# Editing an antibody against a DUF3263 protein

The surface covered by this antibody lies on a DUF3263 domain-containing protein from Actinomycetota. It is built mostly from helices, with a short loop running between two of them, and it mixes hydrophobic side chains with charged ones. All structures and binding effects described here are computed rather than measured, and they could be mistaken.

Target sequence: MQTKTTAVPALEQVVRWRREQLEGSGFAPALATRVAGNTDYDLHALVELVERGCPPEFAVRILAPVEEKSAA

Starting antibody Fv, heavy and light variable domains: VH: EVQLVQSGAEVKKPGSSVKVSCKASGYTFTDYIMHWVRQAPGQGLEWIGYIDPEFDSTKYAQKFQGRVTLTSDKSTSTAYMELSSLRSEDTAVYYCARASEQSLAMDVWGQGTTVTVSS VL: DIQMTQSPSSLSASVGDRVTITCRASEHISDYLSWYQQKPGKVPKLLIYNADELEEGVPSRFSGSGSGTDFTLTISSLQPEDVATYYCQHLGTGGMTFGQGTRLEIK

Co-folded model of the target and the binder:
């Protein structure tokens, strides 16, 4: 059952899935959206930090890519 | 040099609100989370909340949820704490404190703003 | 929120003594703990972060240890300028809760 008129680009699907995982782990929607769009963030590492008790905002800063302006 | 400079002392009546400012200099304001902490006379430190100025996200201590609002103004590198429905037990020195880049502990503190709530 | 309990509430020690201050969390907090020093009339100053990492510019006589629920701040050889109140703080999603403080005085 395919509801989309054209294929959603693979990147958009990955970003949506990443955002959903982050939100499900306690990230606020705005933060989840920004982080999901930059695939240089290690999603697994972020979720692990938050599950250990690190607040999402801090986890993002601890695990920020070395060059934060890298393409998503 | 990294500095946090807070607004001056306030005297308030019960039931009113107060808004304390914290102007940052010597670093990129949006790169760091800002904490707010208070200390009642002769008492210990009490965490109020933090704001992430890059994402406009906040977290508040449960005790202050519903009475505190943290905001920031990126154009002036200034963080704000507003506390409403003031009571006498809100009399304290209020601090802003910058989160460390590595640990998010509070590595730079403002000079404090004395808020006195009395009738 | 997670509660942080410090022991002792106050202590008095001589110059040169080894001093230990403890902090207990009501739940497991990994190593998400910092220590602060507040001298009389001054703003707090960060000493230790991540339970055992020394902040830049802090004398090496200060050290931190522990993980989970039990944490210790140690001053290996007490100096006159170490008169202060010391606070631990949890830094995590369970809250950013401070301990009640430990007042350190010189005999």
């Amino acid at each position: 059952m395919q509801t989309k008129t054209t294929a959603v680009p693979a990147l958009e699907q990955v970003v949506r899935w990443r955002r959903e995982q982050l939100e499900g782990s306690g990230f606020a929607p705005a933060l989840a959206t920004r982080v999901a769009g930059n695939t240089d963030y290690d999603l697994h590492a972020l979720v692990e930090l938050v599950e250990r008790g690190c607040p999402p905002e801090f986890a993002v800063r601890i695990l920020a890519p070395v060059e934060e302006k890298s393409a998503a | 040099e990294v500095q946090l400079v807070q607004s001056g002392a306030e005297v308030k009546k019960p039931g009113s609100s107060v808004k304390v400012s914290c102007k940052a200099s010597g670093y990129t304001f949006t790169d760091y989370i800002m904490h707010w902490v208070r200390q009642a006379p002769g008492q210990g430190l009490e965490w109020i909340g933090y704001i992430d100025p890059e994402f406009d996200s906040t977290k508040y201590a449960q005790k202050f949820q519903g009475r505190v609002t943290l905001t920031s103004d990126k154009s002036t590198s200034t963080a704000y704490m507003e506390l409403s429905s003031l009571r006498s037990e809100d009399t304290a020195v209020y601090y802003c404190a910058r989160a460390s880049e590595q640990s998010l502990a509070m590595d730079v503190w403002g000079q404090g703003t004395t808020v006195t709530v009395s009738s | 929120d997670i509660q942080m309990t410090q022991s002792p509430s106050s202590l008095s020690a001589s110059v040169g003594d080894r001093v230990t201050i403890t902090c207990r969390a009501s739940e497991h907090i990994s190593d998400y703990l910092s220590w602060y020093q507040q001298k009389p009339g001054k703003v707090p100053k960060l000493l230790i972060y991540n339970a055992d990492e020394l902040e830049e510019g802090v004398p090496s006589r200060f050290s931190g240890s522990g993980s989970g629920t039990d944490f210790t701040l140690t001053i290996s050889s007490l100096q006159p300028e170490d008169v202060a109140t010391y606070y631990c703080q949890h830094l995590g999603t369970g809250g950013m809760t401070f301990g009640q403080g430990t007042r350190l005085e010189i005999k």

Residues are numbered sequentially along each chain, not by an antibody numbering scheme. Antibody residues are labelled heavy or light, and the binding loops are CDR-H1 to H3 and CDR-L1 to L3.

On the target, the short loop contributes Gly53, Cys54 and Pro55. Leu49 and Arg52 precede it, while Glu57, Phe58, Arg61 and Ile62 follow it. Ala30, Leu31, Arg34, Lys69 and Ala72 complete the site. Each design is made from, and compared with, the best one so far, called the incumbent. At first this is the starting antibody, which cannot be placed on the target with confidence.

## 1. Light S30R/G92P

In the predictions, light S30R/G92P appears to compromise binding. Arginine adds a long, positive side chain to CDR-L1, while proline restricts the backbone at a flexible glycine in CDR-L3. Either could be responsible, and neither antibody has a reliable placement from which to read contacts. Both edits are dropped.

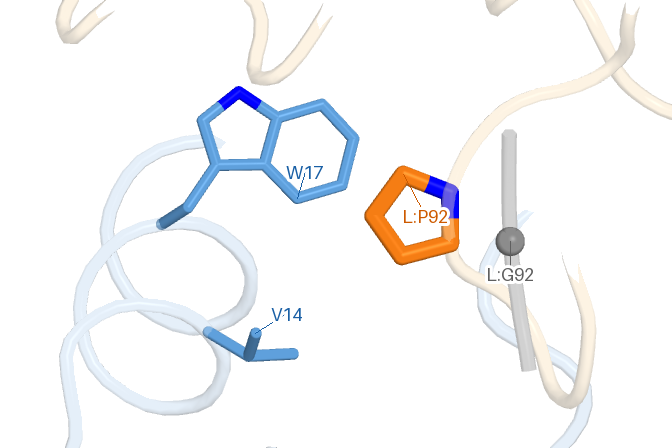
Light G92P is shown near target Val14 and Trp17, with the old binder laid onto the new pose, the old residue in gray, the new side chain in orange and target residues in blue. These views use one predicted model apiece and draw its polar contacts as dashes; only those that persist from model to model count as bonds in the text.

## 2. Heavy Q102Y

Relative to the incumbent, heavy Q102Y is predicted to make the antibody a roughly equivalent binder. A flexible amide in CDR-H3 becomes an aromatic ring. Tyrosine often supplies useful packing surface in antibody loops, but here the binding position remains uncertain. The starting antibody stays the incumbent.

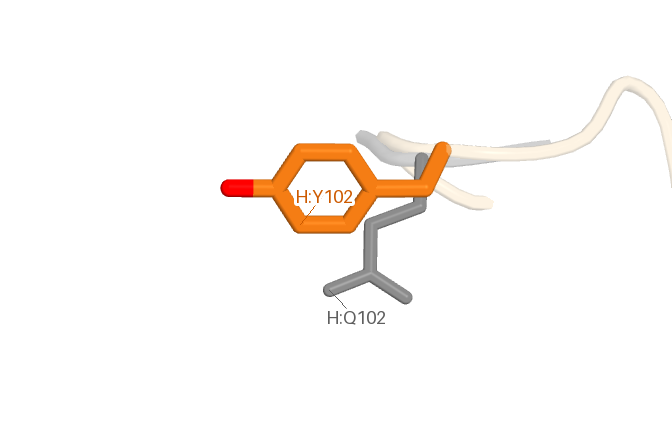
Heavy Q102Y is shown with no target residue close enough to be drawn.

## 3. Heavy D52E/S57P

The heavy D52E/S57P variant is modelled to bind less tightly than the incumbent. Both edits lie in CDR-H2. Glutamate keeps the negative charge but carries it one carbon farther out, and proline removes a hydroxyl and constrains the backbone. Without a dependable complex, a misplaced charge cannot be told from a distorted loop. Neither edit is kept.

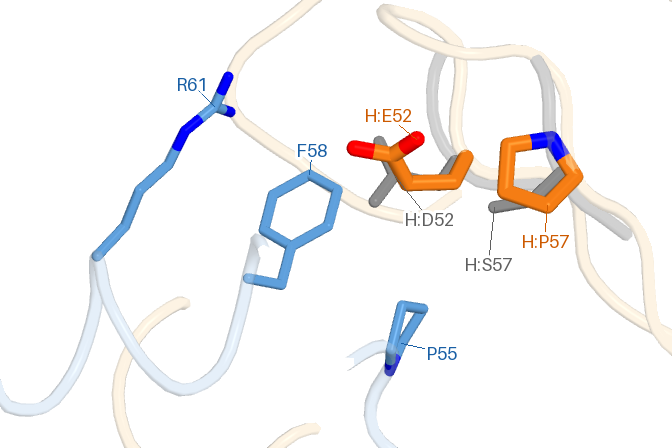
Heavy D52E/S57P is shown with target Pro55, Phe58 and Arg61, the old binder laid onto the new pose.

## 4. Heavy S57D

With heavy S57D, the predicted association with the target seems to hold. This CDR-H2 position evidently accepts a small acidic residue in place of serine. The antibody still has no well-defined position on the target, so no partner can be assigned to the new charge. The incumbent is unchanged.

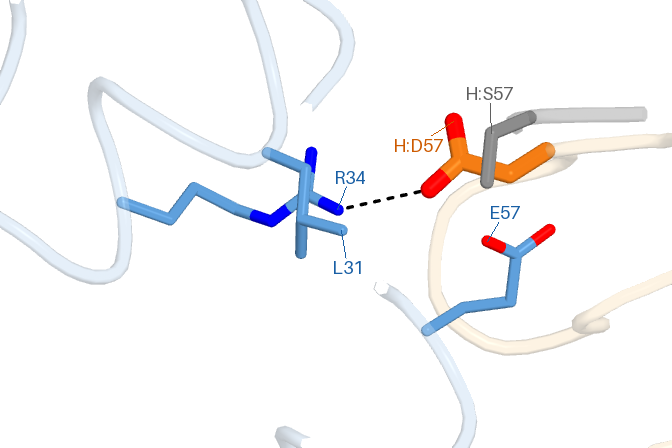
Heavy S57D is shown with target Leu31, Arg34 and Glu57.

## 5. Heavy Y32A/Y50F

For computed binding, heavy Y32A/Y50F is of little consequence. Alanine removes an aromatic ring from CDR-H1, whereas phenylalanine removes only a hydroyl group from CDR-H2. A tie between two uncertainly placed antibodies says little about what those groups would do in a settled interface. The edits are not carried forward.

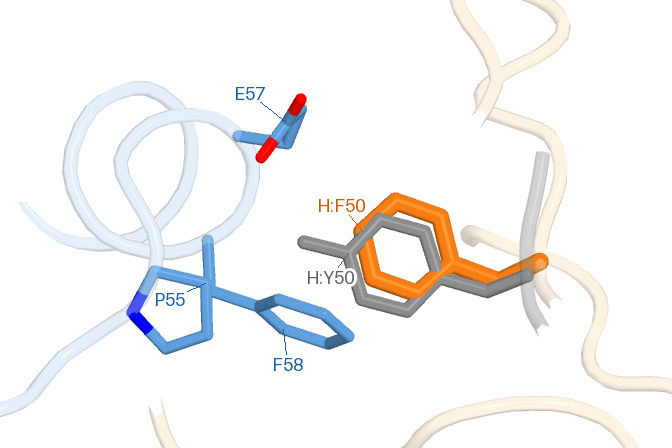
Heavy Y50F is shown with target Pro55, Glu57 and Phe58.

## 6. Heavy F55E/light L91Y

The heavy F55E/light L91Y variant is expected to show weaker binding than the incumbent. A hydrophobic ring in CDR-H2 becomes a charged group, and a leucine in CDR-L3 becomes a bulkier aromatic residue. Lost packing and crowding are both plausible, but the modelled complexes are too uncertain to support either. Both edits are discarded.

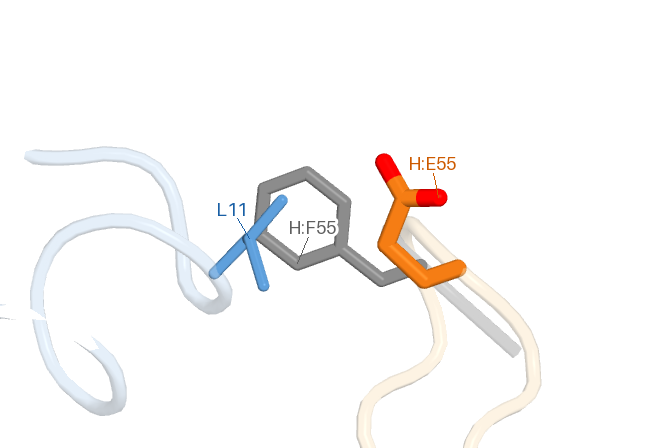
Heavy F55E is shown near target Leu11, the old binder laid onto the new pose.

## 7. Heavy Q102Y/L104P

According to the calculations, heavy Q102Y/L104P appears to boost binding. The antibody now has a placement credible enough to interpret. In CDR-H3, heavy Pro104 rests against target Phe58, while heavy Tyr102 only grazes target Ile62.

Q102Y alone makes little difference in design 2, which points to L104P, acting by itself or together with the tyrosine. Proline's compact ring suits an aromatic neighbor, and it may also change the shape of the loop. What the earlier leucine does is unknown. This design becomes the incumbent, and both edits carry forward.

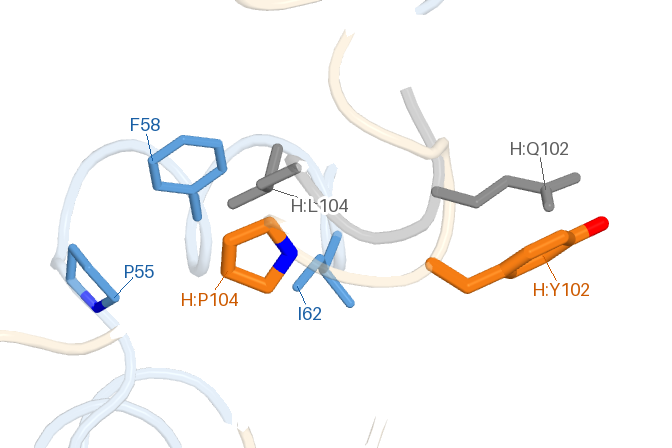
Heavy Q102Y/L104P is shown with target Pro55, Phe58 and Ile62.

## 8. Heavy P104W

Compared with the incumbent, heavy P104W gives a predicted binder of about equal strength. Proline lies against target Phe58, and the much larger tryptophan also reaches target Cys54, Pro55 and Ile62. Elsewhere, heavy Phe55 gains packing with target Val60, and heavy Ser57 with target Glu57. Light Tyr32 shifts from target Cys54 to Gly53, and heavy Asp31 loses its packing with target Ser70 and its hydrogen bond to that residue's backbone.

Broader contact therefore need not improve a design. Since tryptophan serves about as well, proline's rigidity is probably not essential, and what the two share is a ring against target Phe58. Heavy Pro104 stays.

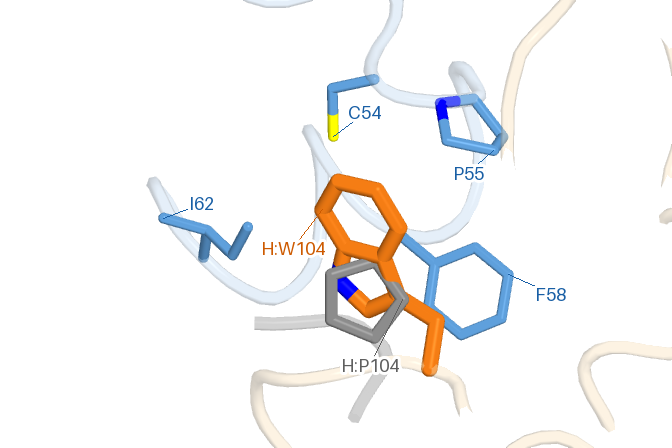
Heavy P104W is shown with target Cys54, Pro55, Phe58 and Ile62.

## 9. Heavy D31T

The heavy D31T variant is computed to bind about as tightly as the incumbent. In CDR-H1, heavy Asp31 packs against target Ser70 and hydrogen-bonds to its side chain and backbone. Threonine gives this up and merely brushes target Arg61, while light Met96 gains packing against target Pro55. Either the Ser70 contacts are worth little or the new packing offsets their loss. The aspartate is retained.

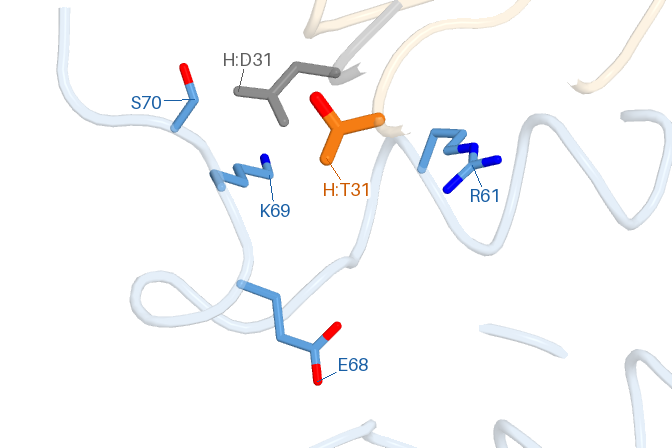
Heavy D31T is shown with target Arg61, Glu68, Lys69 and Ser70.

## 10. Light T93V

With light T93V, the modelled association seems to improve. In CDR-L3, light Thr93 makes a backbone-to-backbone hydrogen bond with target Gly53 and leans on target Pro55. Valine preserves these and also packs against Gly53. Light Tyr32 gains packing with target Gly53, as does light Met96 with target Pro55.

Valine has nearly the shape of threonine, with a methyl in place of the hydroxyl, so it plausibly suits this largely nonpolar loop better. Heavy Asp31 meanwhile loses its contacts with target Ser70, another sign that they are dispensable. The edit joins the incumbent.

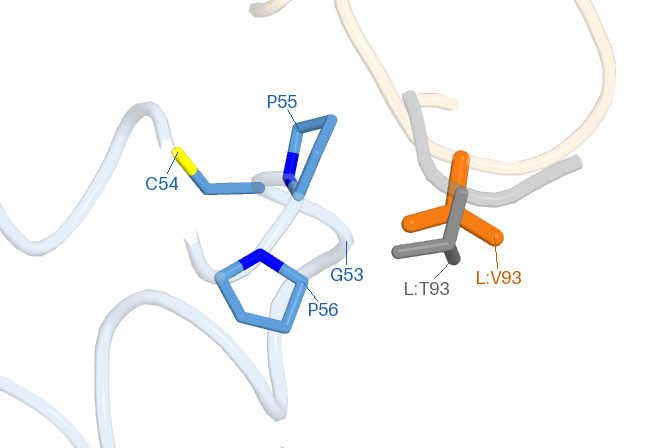
Light T93V is shown with target Gly53, Cys54, Pro55 and Pro56.

## 11. Heavy S100D

For predicted binding, heavy S100D makes little difference. Heavy Ser100 in CDR-H3 has no persistent contact with the target, and aspartate only skims target Phe58. The position probably contributes too little to the interface for the added charge to matter. Serine stays.

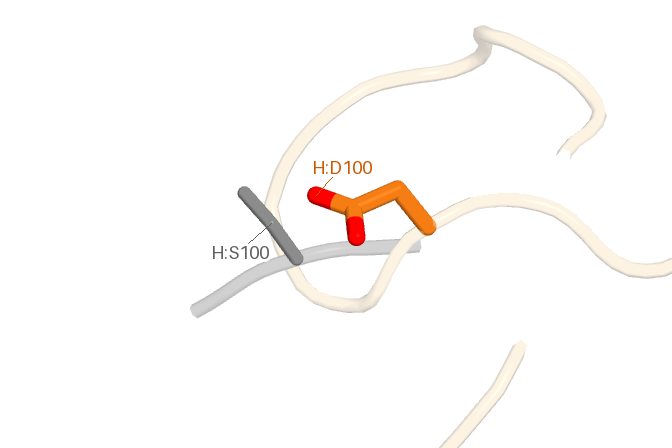
Heavy S100D is shown with no target residue near enough to appear.

## 12. Heavy T30V

The heavy T30V variant is expected to bind more strongly than the incumbent. This CDR-H1 position hydrogen-bonds to target Arg61 through its backbone both before and after the edit, so its own contacts do not explain the gain.

The difference appears in CDR-H2, where heavy Glu54 gains a salt bridge, a close pairing of opposite charges, with target Arg61. Valine may help indirectly by adjusting how the neighboring loops sit around that arginine. The design becomes the incumbent.

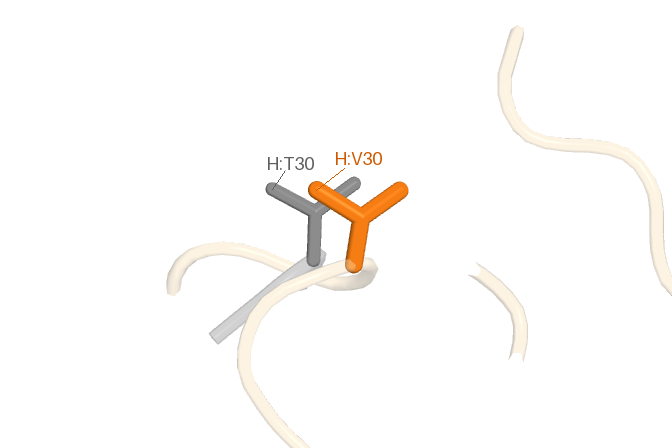
Heavy T30V is shown with no target residue within drawing distance.

## 13. Heavy E101I

In the modelling, heavy E101I appears to strengthen binding. Heavy Glu101 in CDR-H3 makes only glancing contact with target Arg61, Ile62 and Lys69, forming no salt bridge despite the positive charges nearby. Isoleucine packs against target Lys69.

Lysine has a long hydrocarbon stem that can accept a hydrophobic neighbor. A reasonable inference is that such packing is worth more than a carboxylate without a close partner. The edit is carried into the incumbent.

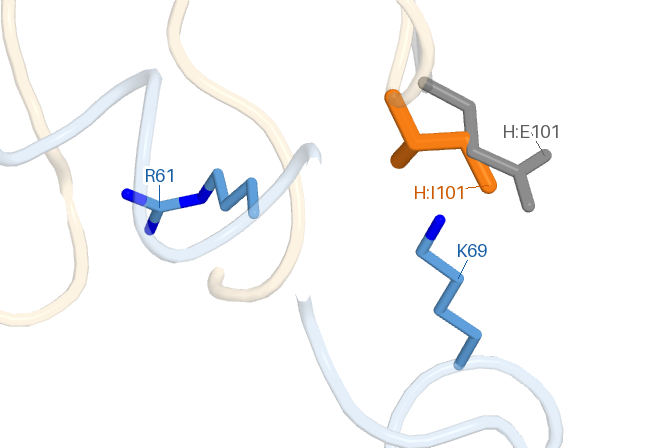
Heavy E101I is shown with target Arg61 and Lys69.

## 14. Heavy E54Q/light L91Q

Relative to the incumbent, heavy E54Q/light L91Q is predicted to make the antibody a far poorer binder. Heavy Glu54 packs against target Arg34 and forms salt bridges with target Arg34 and Arg61. Glutamine, similar in size but uncharged, hardly engages either. In CDR-L3, leucine and glutamine at light position 91 both just brush target Pro55. Light Ser30 also loses its hydrogen bond to target Arg52.

The missing salt bridges are the likeliest cause, but neither edit is tested alone, and a polar residue at light position 91 could disturb the light-chain loops. Both edits are rejected.

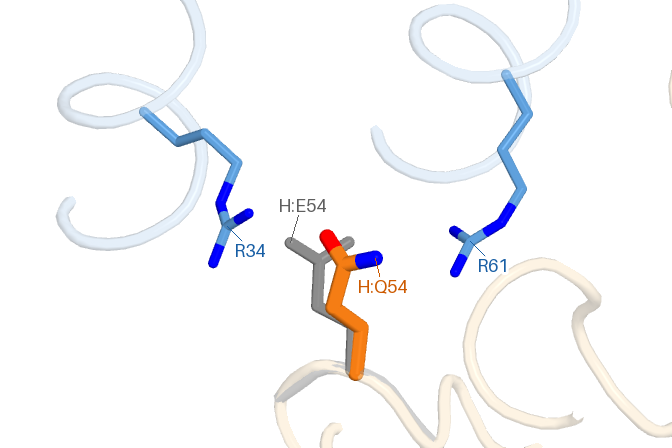
Heavy E54Q is shown with target Arg34 and Arg61.

## 15. Heavy D52Y

The heavy D52Y variant is modelled to bind far less tightly than the incumbent. Heavy Asp52 in CDR-H2 forms a salt bridge with target Arg61, and with tyrosine there the antibody can no longer be placed reliably. Lost charge, added bulk or both may be responsible. Design 3 hints that even glutamate fits poorly here, although its second edit clouds that comparison. The aspartate stays.

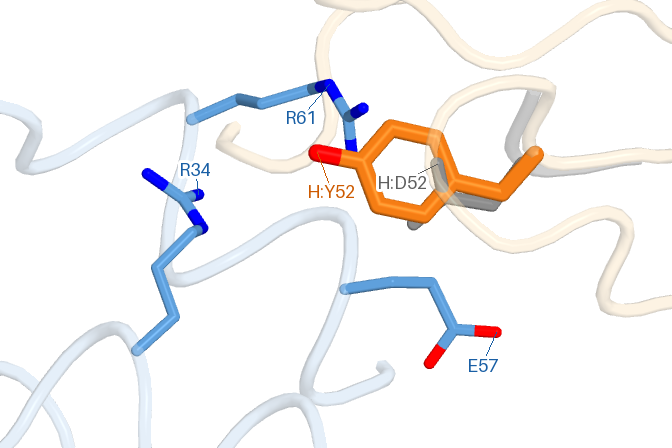
Heavy D52Y is shown with target Arg34, Glu57 and Arg61, the variant laid onto the earlier design's pose.

## The resulting antibody

The best design overall is design 13, which carries heavy T30V/E101I/Q102Y/L104P and light T93V. Its predicted binding is far better than that of the starting antibody, although confidence in the modelled interface is only moderate.

Final sequence: VH: EVQLVQSGAEVKKPGSSVKVSCKASGYTFVDYIMHWVRQAPGQGLEWIGYIDPEFDSTKYAQKFQGRVTLTSDKSTSTAYMELSSLRSEDTAVYYCARASIYSPAMDVWGQGTTVTVSS VL: DIQMTQSPSSLSASVGDRVTITCRASEHISDYLSWYQQKPGKVPKLLIYNADELEEGVPSRFSGSGSGTDFTLTISSLQPEDVATYYCQHLGVGGMTFGQGTRLEIK

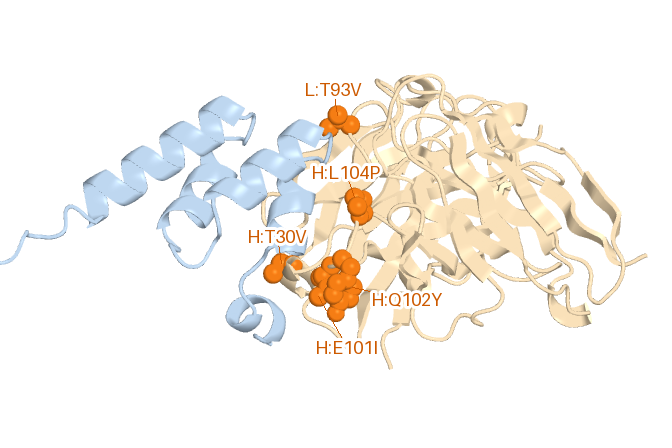
The whole final complex is shown with the target in pale blue, the binder in pale orange and the side chains that differ from the start as orange spheres.

## What this target wants from a binder

The predictions favor acidic side chains that pair directly with the target's arginines. Heavy Asp52 meets target Arg61, heavy Glu54 meets target Arg34 and Arg61, and light Asp31, which is never edited, meets target Arg52. Hydrogen bonds support these pairs, from the backbones of heavy Val30 and Asp31 to target Arg61 and from light Ser30 to target Arg52.

They also favor nonpolar packing over the target's loop and Phe58. Light Val93 covers target Gly53 and Pro55, and light Tyr32 lies along target Leu49 and Arg52 to Cys54. Heavy Ile33, Tyr50, Ala99 and Pro104 gather with light Met96 around target Phe58, with tryptophan an acceptable alternative at heavy position 104. Farther out, heavy Phe55 rests on target Ala30, Leu31 and Arg34. Isoleucine is preferred to glutamate at heavy position 101, beside target Lys69, and valine to threonine at heavy position 30, apparently for an indirect reason.

The predictions argue against a bulky, neutral residue at heavy position 52 and, less conclusively, against removing the charge at heavy position 54. They give no support to replacing light Leu91, though it is only ever changed alongside another residue. Nor do they reward extra bulk for its own sake, contact with target Ser70, or an acid that lies near a positive charge without pairing with it.